# Editing a nanobody against a Streptomyces anti-anti-sigma factor

The target is an anti-anti-sigma factor from an unclassified Streptomyces.

Target sequence: MTDAPPARILRLSSTLIGPDALKITVRGELDVDSAPEFQDAVAEQLTAHAGLRSLHVDCGGLALCDSMGLSALLMVHRRTSTLGVRLHLEERPPALDRLLTVTGTLEHLTAPPVPPRLPLH

Starting nanobody, numbered sequentially along the chain: QVQLVETGGGLVQAGGSLRLSCATSGFTISSRGMGWYRQAPGKERELVASIDIDGSTNYADSVKGRFTISRDNAKNTISLEMNSLKPDDTAVYYCNIVYGKHLVEENWGQGTQVTVSS

Here is the predicted structure of the unmutated complex.
């Protein structure tokens, strides 16, 4: 029985976890070959869910994230920040935490965004 | 607490009709594409009908002309009218958001069983 894809193949799934909260689950390897698919999937969802307040990326099934994978996470963070969507990187494997720590990106990718400026009319 | 509750299944003779309903809560369907999927025993779940936010519909070839998807945004429901049913339509039917080509939906309701006897 070979109905499961190889562990290294990027697999993305999604669900709304609240009216304005979307979860994307990432399994497999996030690298130069798969990073564009991940970025495209996130961009598509941010467009399809106008008014989203939070995006939760469940990293628990992430088998590998190299420097190109990190670049993809940083691009996603930039896009969500531009839209005022809070990014949550959840269930991070120890290897991912180590990568984010040694590159100095952990706090950037996990800190709350500055709230959007509200009209004060 | 996003919920999807499918109803309207049952046992029907070949050539018969059923109407399925999907009650959703925890989100507003008016801003999302929605679809009906089915899963027969031993087979993968497949999208059989979808309806976009503008009302455009799409159908799998195997059900075209026999199934009609509709949405009622005010009631936050979608429906599937199934006519000229065949034994091959026997499956558990599920509704969900259609997330596009890159993602598979994670959250599913219990589904509703449709059984078509010959």
């Amino acid at each position: 029985m070979t109905d499961a894809p190889p562990a290294r193949i990027l697999r993305l799934s999604s669900t709304l976890i609240g009216p304005d909260a979307l979860k994307i689950t990432v399994r497999g390897e996030l690298d130069v070959d798969s990073a564009p698919e991940f970025q495209d999937a996130v961009a598509e969802q941010l467009t399809a869910h106008a008014g989203l307040r939070s995006l939760h990326v469940d990293c628990g099934g992430l088998a590998l994230c190299d420097s190109m994978g990190l670049s993809a996470l940083l691009m996603v963070h930039r896009r969500t920040s531009t839209l005022g969507v809070r990014l949550h990187l959840e269930e991070r494997p120890p290897a991912l935490d180590r990568l984010l720590t040694v590159t100095g990106t952990l706090e950037h990718l996990t800190a709350p965004p500055v709230p959007p400026r509200l009209p004060l009319h | 607490q996003v919920q999807l509750v499918e109803t309207g299944g049952g046992l029907v003779q070949a050539g018969g009709s059923l109407r399925l309903s999907c009650a959703t809560s925890g989100f507003t369907i008016s801003s999302r594409g929605m679809g009906w999927y089915r899963q027969a025993p031993g087979k993968e779940r497949e999208l059989v009908a979808s309806i976009d936010i503008d009302g455009s519909t799409n159908y799998a070839d195997s059900v075209k002309g026999r199934f009609t998807i509709s949405r009622d945004n005010a009631k936050n429901t979608i429906s599937l009218e199934m006519n000229s049913l065949k034994p091959d339509d026997t499956a558990v039917y599920y509704c969900n958001i259609v997330y596009g080509k890159h993602l598979v939906e994670e959250n599913w309701g219990q589904g509703t069983q449709v059984t078509v006897s010959s």

All structures and changes in binding described here are computed predictions, with no measurement to confirm them.

## CDR3 and CDR1 along the target's strands

The first variant carries E105->L in the binder's CDR3, where the glutamate only grazes target S14. As a result of the edit, predicted affinity decreases sharply, and the starting design remains the parent sequence. No reliable bound structure emerges, a loss that the glutamate's slight contact does not explain.

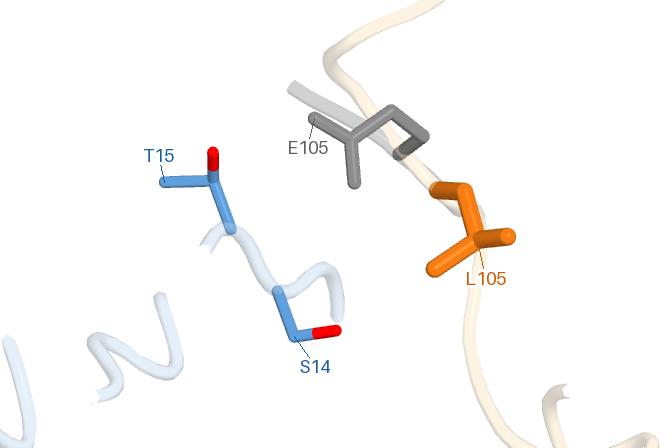
E105->L beside target S14 and T15, with the old side chain gray, the new one orange and target residues blue. Only one of the repeated predictions is pictured each time, with dashes for its possible hydrogen bonds; the description keeps to bonds found in a majority of the models.

The next variant combines G26->N and L103->H. Binder G26 in CDR1 skims target G18 and P19, while L103 lies between target strand residues L12, S13, S14 and I24 and helix residues A41 and Q45. Under these edits, the interface is predicted to become much weaker. The binder cannot be placed with confidence. Polar histidine may suit this partly hydrophobic groove poorly, although G26->N could also contribute.

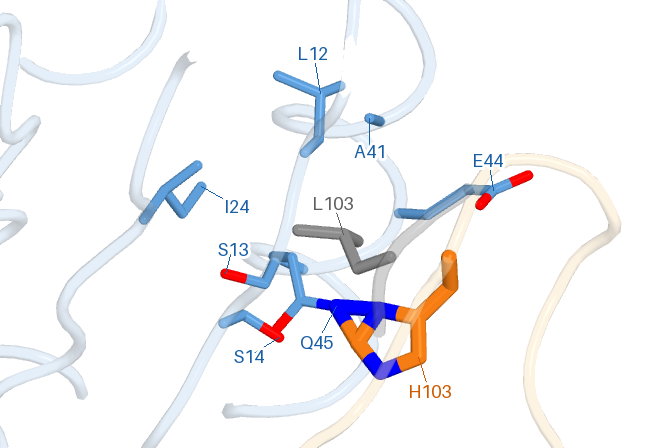
L103->H among target L12, S14, I24, A41 and Q45.

V104->I enlarges a residue that rests on target S13 and pairs its backbone with target L12 and S14, like a strand in a sheet. If the binder takes on this edit, its engagement will likely be severely impaired. Its placement becomes uncertain. Both side chains are branched and hydrophobic, and the contacts do not reveal why one extra carbon matters.

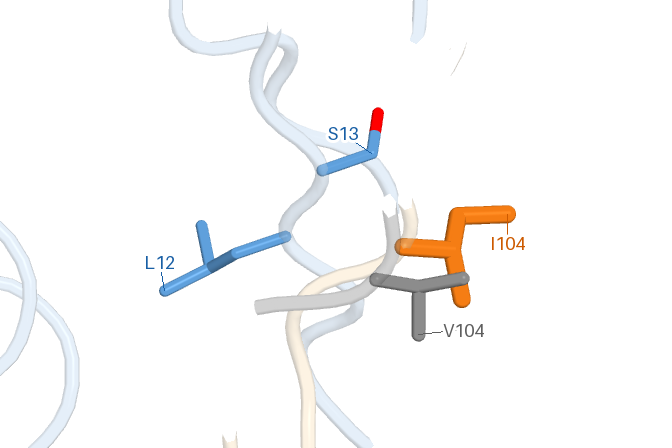
V104->I beside target L12 and S13.

Another variant joins V104->I to E105->D, changing the strand-pairing valine and shortening the glutamate near target S14. It is modelled to bind far less tightly than the parent sequence. No dependable complex results. Since V104->I alone is already damaging, this says little about aspartate.

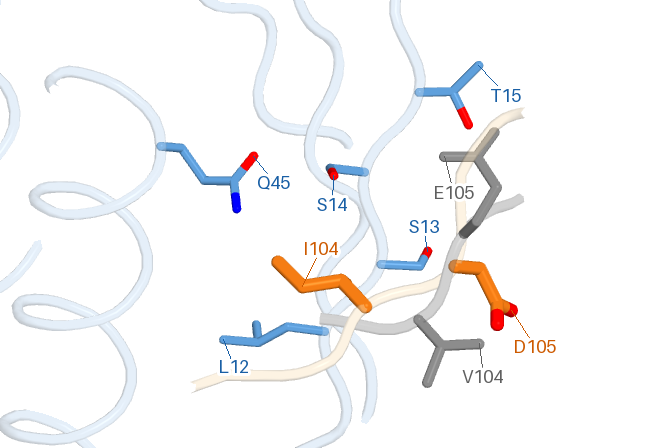
V104->I and E105->D beside target L12, S13, S14 and T15.

V104->N with E105->D puts a polar side chain where valine lies against target S13, and again shortens its neighbour. When binding is assessed, the variant is predicted to hold the target much less strongly than the parent sequence. Its contacts are unresolved. Asparagine favors strands less than valine does, but its effect is not isolated here.

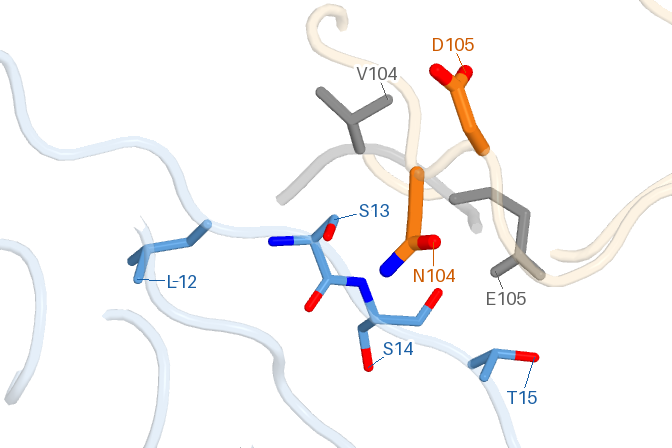
V104->N and E105->D, laid onto the parent pose, beside target L12, S13, S14 and T15.

Y99->E and V104->F alter the same valine and a nearby tyrosine. Binder Y99 contacts target S14, T15 and L22, hydrogen-bonds to the L16 backbone, and reaches target Q45 through its own backbone. Given these edits, the variant is expected to fall far short of the parent sequence. No clear binding mode appears. Losing the ring at 99, adding bulk at 104, or both could be responsible.

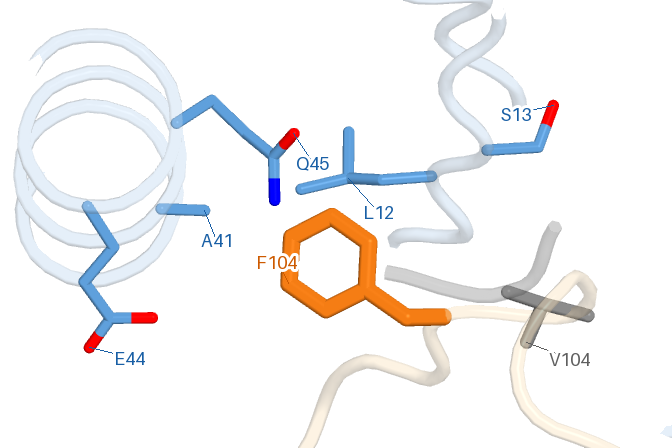
V104->F near target L12, S13, A41, E44 and Q45.

F27->I replaces a CDR1 ring that leans on target L16. As a result, computed affinity drops steeply. The model finds no convincing arrangement, perhaps because isoleucine, which branches close to the backbone, fits this part of the loop poorly.

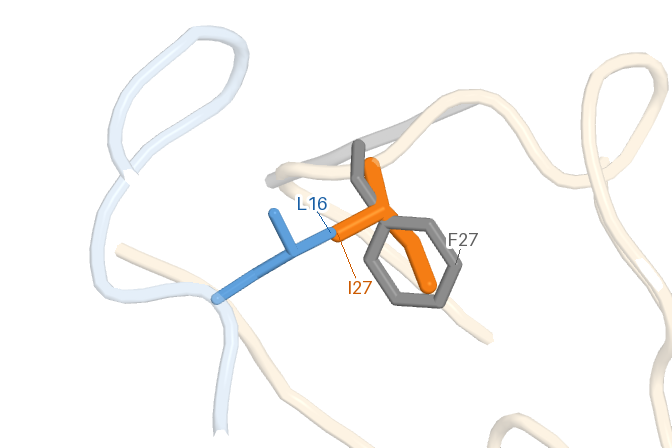
F27->I, laid onto the parent pose, beside target L16.

L103->W and N107->R change the leucine between the target's strands and helix and an asparagine that brushes target T15. Under these edits, the modelled interface becomes far weaker. The new contacts cannot be assigned. Tryptophan may overfill the groove, though the added positive charge cannot be ruled out as a cause.

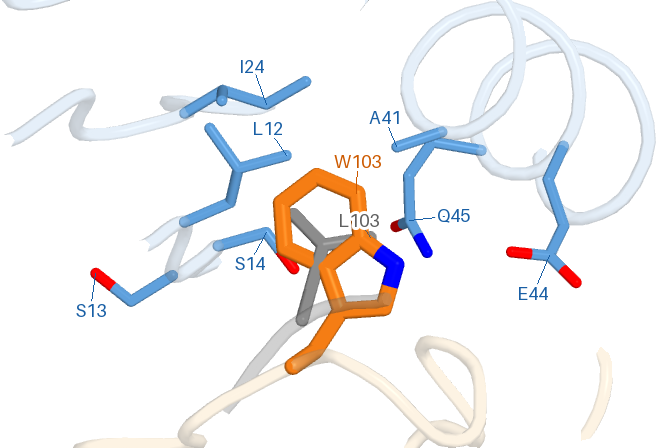
L103->W among target L12, S14, I24, A41 and Q45.

R32->N and E106->H affect both loops. Binder R32 lies against target H49 and hydrogen-bonds to it. Binder E106 runs along target S13 to T15, pairs with the S14 backbone, hydrogen-bonds to S13 and T25, and forms a salt bridge with K23. If the binder takes on both edits, engagement will likely be greatly impaired. No trustworthy structure results. Removing the glutamate's polar network is a plausible cause, but the two edits are not separated.

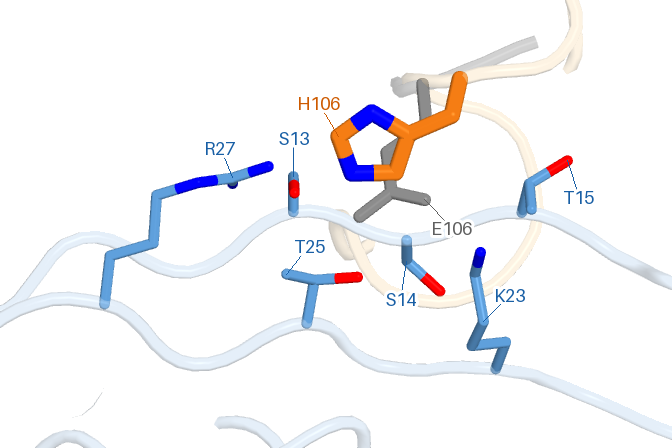
E106->H, laid onto the parent pose, near target S13, T15, K23 and T25.

V104->G removes the side chain that meets target S13. This variant is expected to bind far less tightly than the parent sequence. It has no well-defined position on the target. Glycine can still make backbone hydrogen bonds, but its flexibility may destabilize the pairing. Taken with the isoleucine result, this suggests a need for valine's particular size and shape.

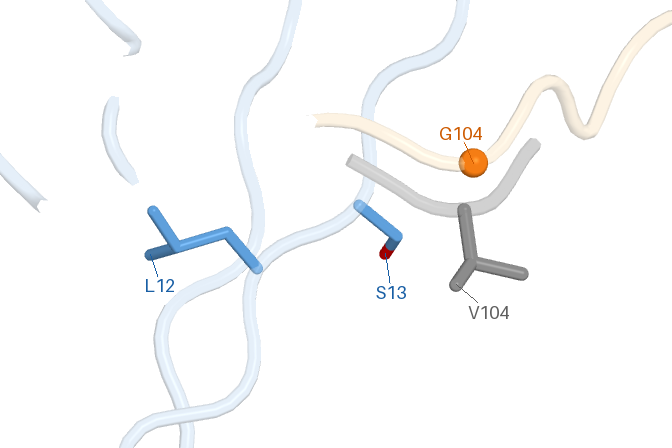
V104->G beside target L12 and S13.

E106->Q neutralizes the partner of target K23, S13 and T25 while nearly preserving its shape. Assessed for binding, the variant is predicted to be much weaker than the parent sequence. Its bound geometry is uncertain. Glutamine can form hydrogen bonds but no salt bridge, so the negative charge probably matters. The parent sequence is still the starting design.

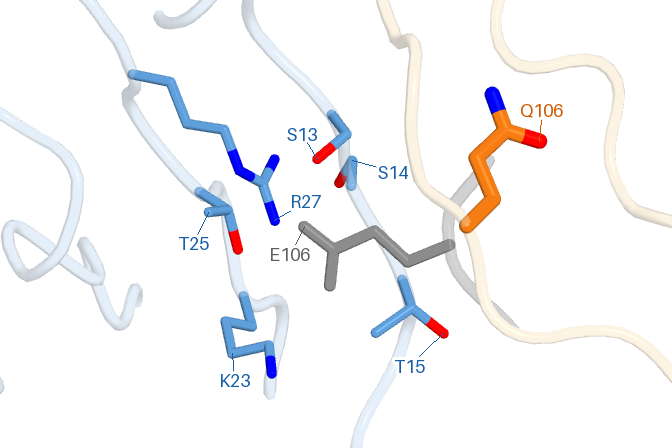
E106->Q, laid onto the parent pose, near target S13, T15, K23 and T25.

## Around the end of the target's helix

R32->Y exchanges the CDR1 arginine that contacts target H49 for an aromatic residue. Given this edit, the variant is expected to surpass the parent sequence in binding, and it becomes the new parent. Y32 nestles against target L16, H49 and L52 and hydrogen-bonds to the P19 backbone. Nearby, binder S31 gains a backbone hydrogen bond to target G51, and the backbone of binder G33 bonds to target A48 and H49.

In exchange, binder Y99 and E106 lose their packing against target T15, and Y99 loses its bond to the L16 backbone. The ring probably suits the leucine-lined patch better than a charged side chain does, helping CDR1 settle onto the target.

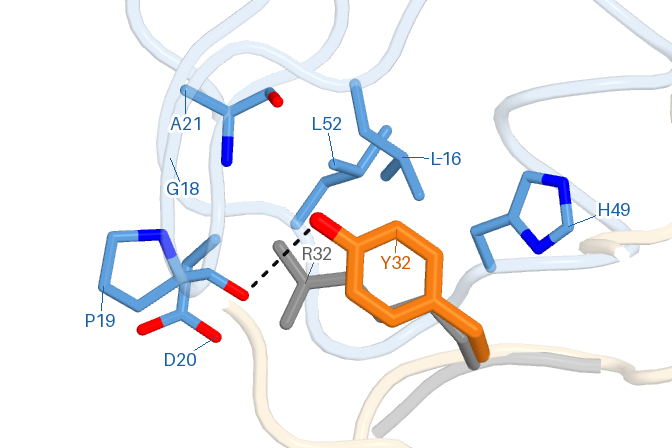
R32->Y, with the old binder laid onto the new pose, near target L16, P19, H49 and L52.

G33->W adds a large ring where glycine's backbone bonds to target A48 and H49. As a result, predicted affinity roughly holds, and the edit is not kept. W33 rests on A48 and retains the H49 bond but loses the backbone pairing with A48. Binder Y99 gains contact with target L22, while binder E105 loses a hydrogen bond to target S14. These gains and losses may cancel.

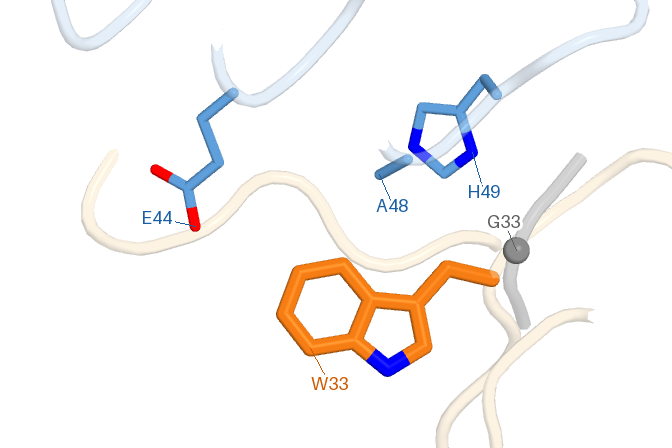
G33->W near target E44, A48 and H49.

G100->D changes a CDR3 glycine that lightly touches target E44 and Q45. Under this edit, the interface is expected to become much weaker. No credible complex is found. Aspartate may be repelled by target E44, or the loop may need a bend that glycine makes more easily.

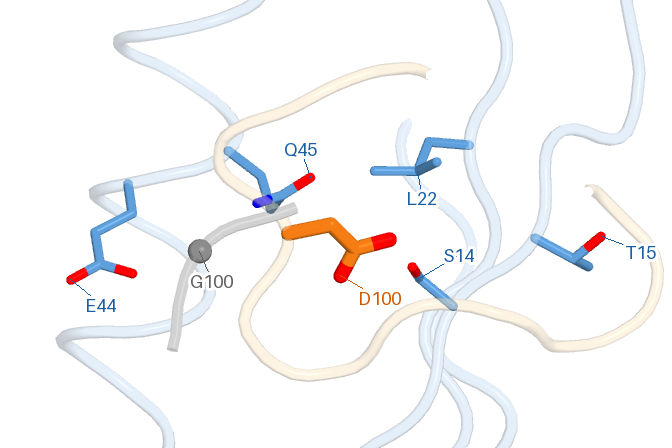
G100->D, laid onto the parent pose, near target L22, E44 and Q45.

Y32->I replaces the ring that meets target L16, H49 and L52 and bonds to the P19 backbone. If the binder takes on this edit, engagement will likely be badly impaired, so Y32 stays. The variant cannot be reliably positioned. Hydrophobicity alone seems insufficient, since isoleucine lacks tyrosine's reach, flat face and hydroxyl.

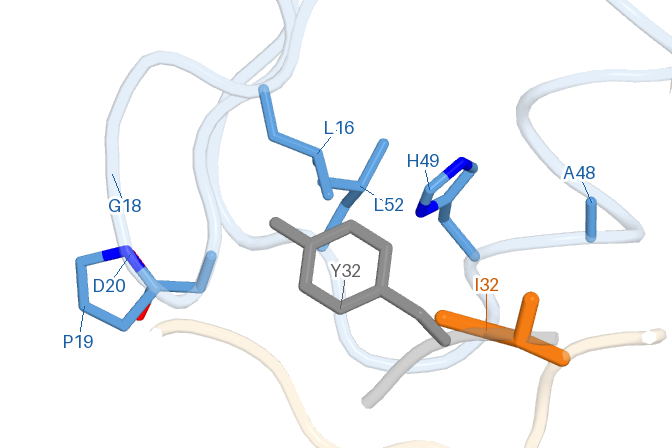
Y32->I near target L16, P19, H49 and L52.

S31->N and G33->A flank that tyrosine. Through their backbones, S31 bonds to target G51, and G33 to target A48 and H49. This variant is predicted to bind far more tightly than the parent sequence, and both edits are carried forward. N31 pairs with the backbones of target A50 and G51 and lies against G51. A33 keeps glycine's hydrogen bonds while adding packing against A48.

Binder Y32 also gains a bond to the target G51 backbone, and binder Y99 recovers its contact with target T15 and its bond to L16. A methyl group at 33 seems to add packing without disturbing the backbone as tryptophan does, but neither edit can be credited alone.

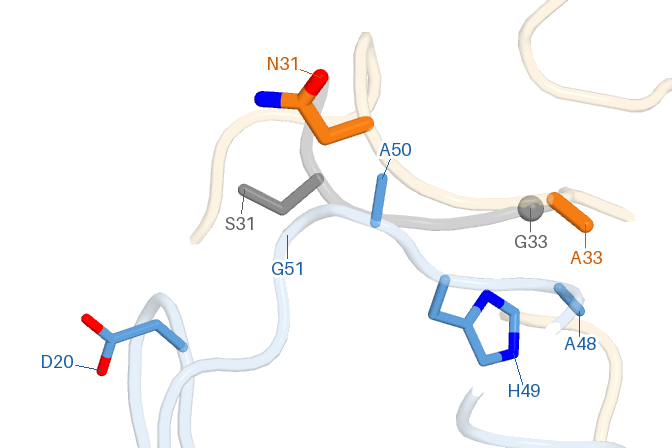
S31->N and G33->A beside target A48, H49, A50 and G51.

## The flanks of CDR3 and CDR1

V98->A trims a CDR3 residue whose backbone hydrogen-bonds to target Q45 and H49. When its binding is computed, the variant holds the target far less strongly than the parent sequence. No settled binding mode emerges. Alanine offers the same backbone groups, so the contacts alone do not explain the loss. Valine may help maintain the loop's shape.

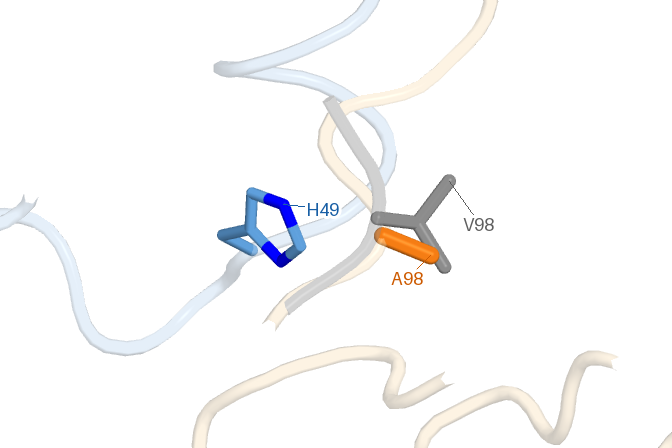
V98->A, laid onto the parent pose, beside target H49.

E105->G removes a side chain that, in the current parent sequence, lies against target T15 and hydrogen-bonds to it. Given this edit, the variant is expected to surpass the parent in binding, and it is carried forward. G105 only skims target S14, and binder Y99 loses its bond to the target L16 backbone, so the contacts do not account for the gain. Glycine might ease backbone strain in a way leucine cannot, although those two edits are made in different parents.

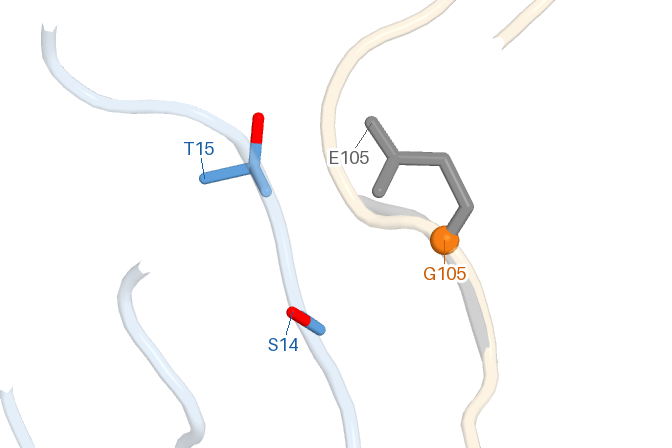
E105->G beside target S14 and T15.

G26->R and F27->L alter a glycine at the fringe of target G18 and P19 and a ring that now contacts target L16 and P19. As a result, predicted affinity stays about level, and the parent sequence is retained. R26 scarcely reaches P19, L27 keeps the ring's contacts, and binder Y32 loses its packing against L16. Leucine may mimic phenylalanine better than isoleucine does, but the changed parent and accompanying edit cloud the comparison.

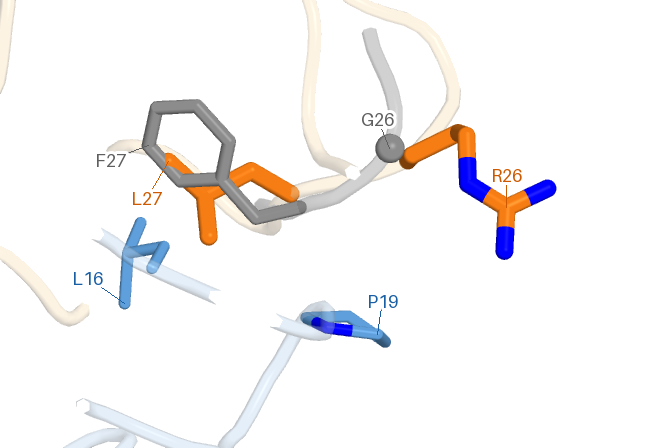
G26->R and F27->L beside target L16 and P19.

## The whole interface

The best design carries S31->N, R32->Y, G33->A and E105->G. Its interface is modelled with confidence, and its predicted binding is far better than that of the starting nanobody.

Final sequence: QVQLVETGGGLVQAGGSLRLSCATSGFTISNYAMGWYRQAPGKERELVASIDIDGSTNYADSVKGRFTISRDNAKNTISLEMNSLKPDDTAVYYCNIVYGKHLVGENWGQGTQVTVSS

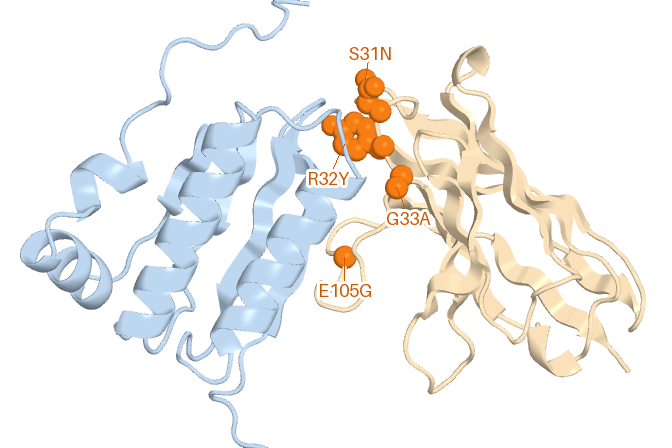
The final complex, with the target pale blue, the binder pale orange and the side chains that differ from the start as orange spheres.

The predictions favor a binder whose CDR3 pairs with the target strand at L12 and S14. On the binder, that means valine at 104, leucine at 103 in the groove between strands and helix, and glutamate at 106 facing target K23, S13 and T25. They also favor keeping V98, G100 and probably Y99, with glycine at 105 in the context of the final CDR1.

In CDR1, they favor tyrosine at 32 against target L16, H49 and L52, flanked by the pair N31 and A33, whose backbones bond to the target from A48 to G51. Binder position 27 is served by phenylalanine, or possibly leucine, against target L16 and P19.

The edits to avoid, by these predictions, are neutralizing 106, replacing valine at 104, trimming 98, and placing aspartate at 100, leucine at 105 or isoleucine at 27 or 32. Polar or bulky rings at 103 are also suspect, although they appear only alongside other edits.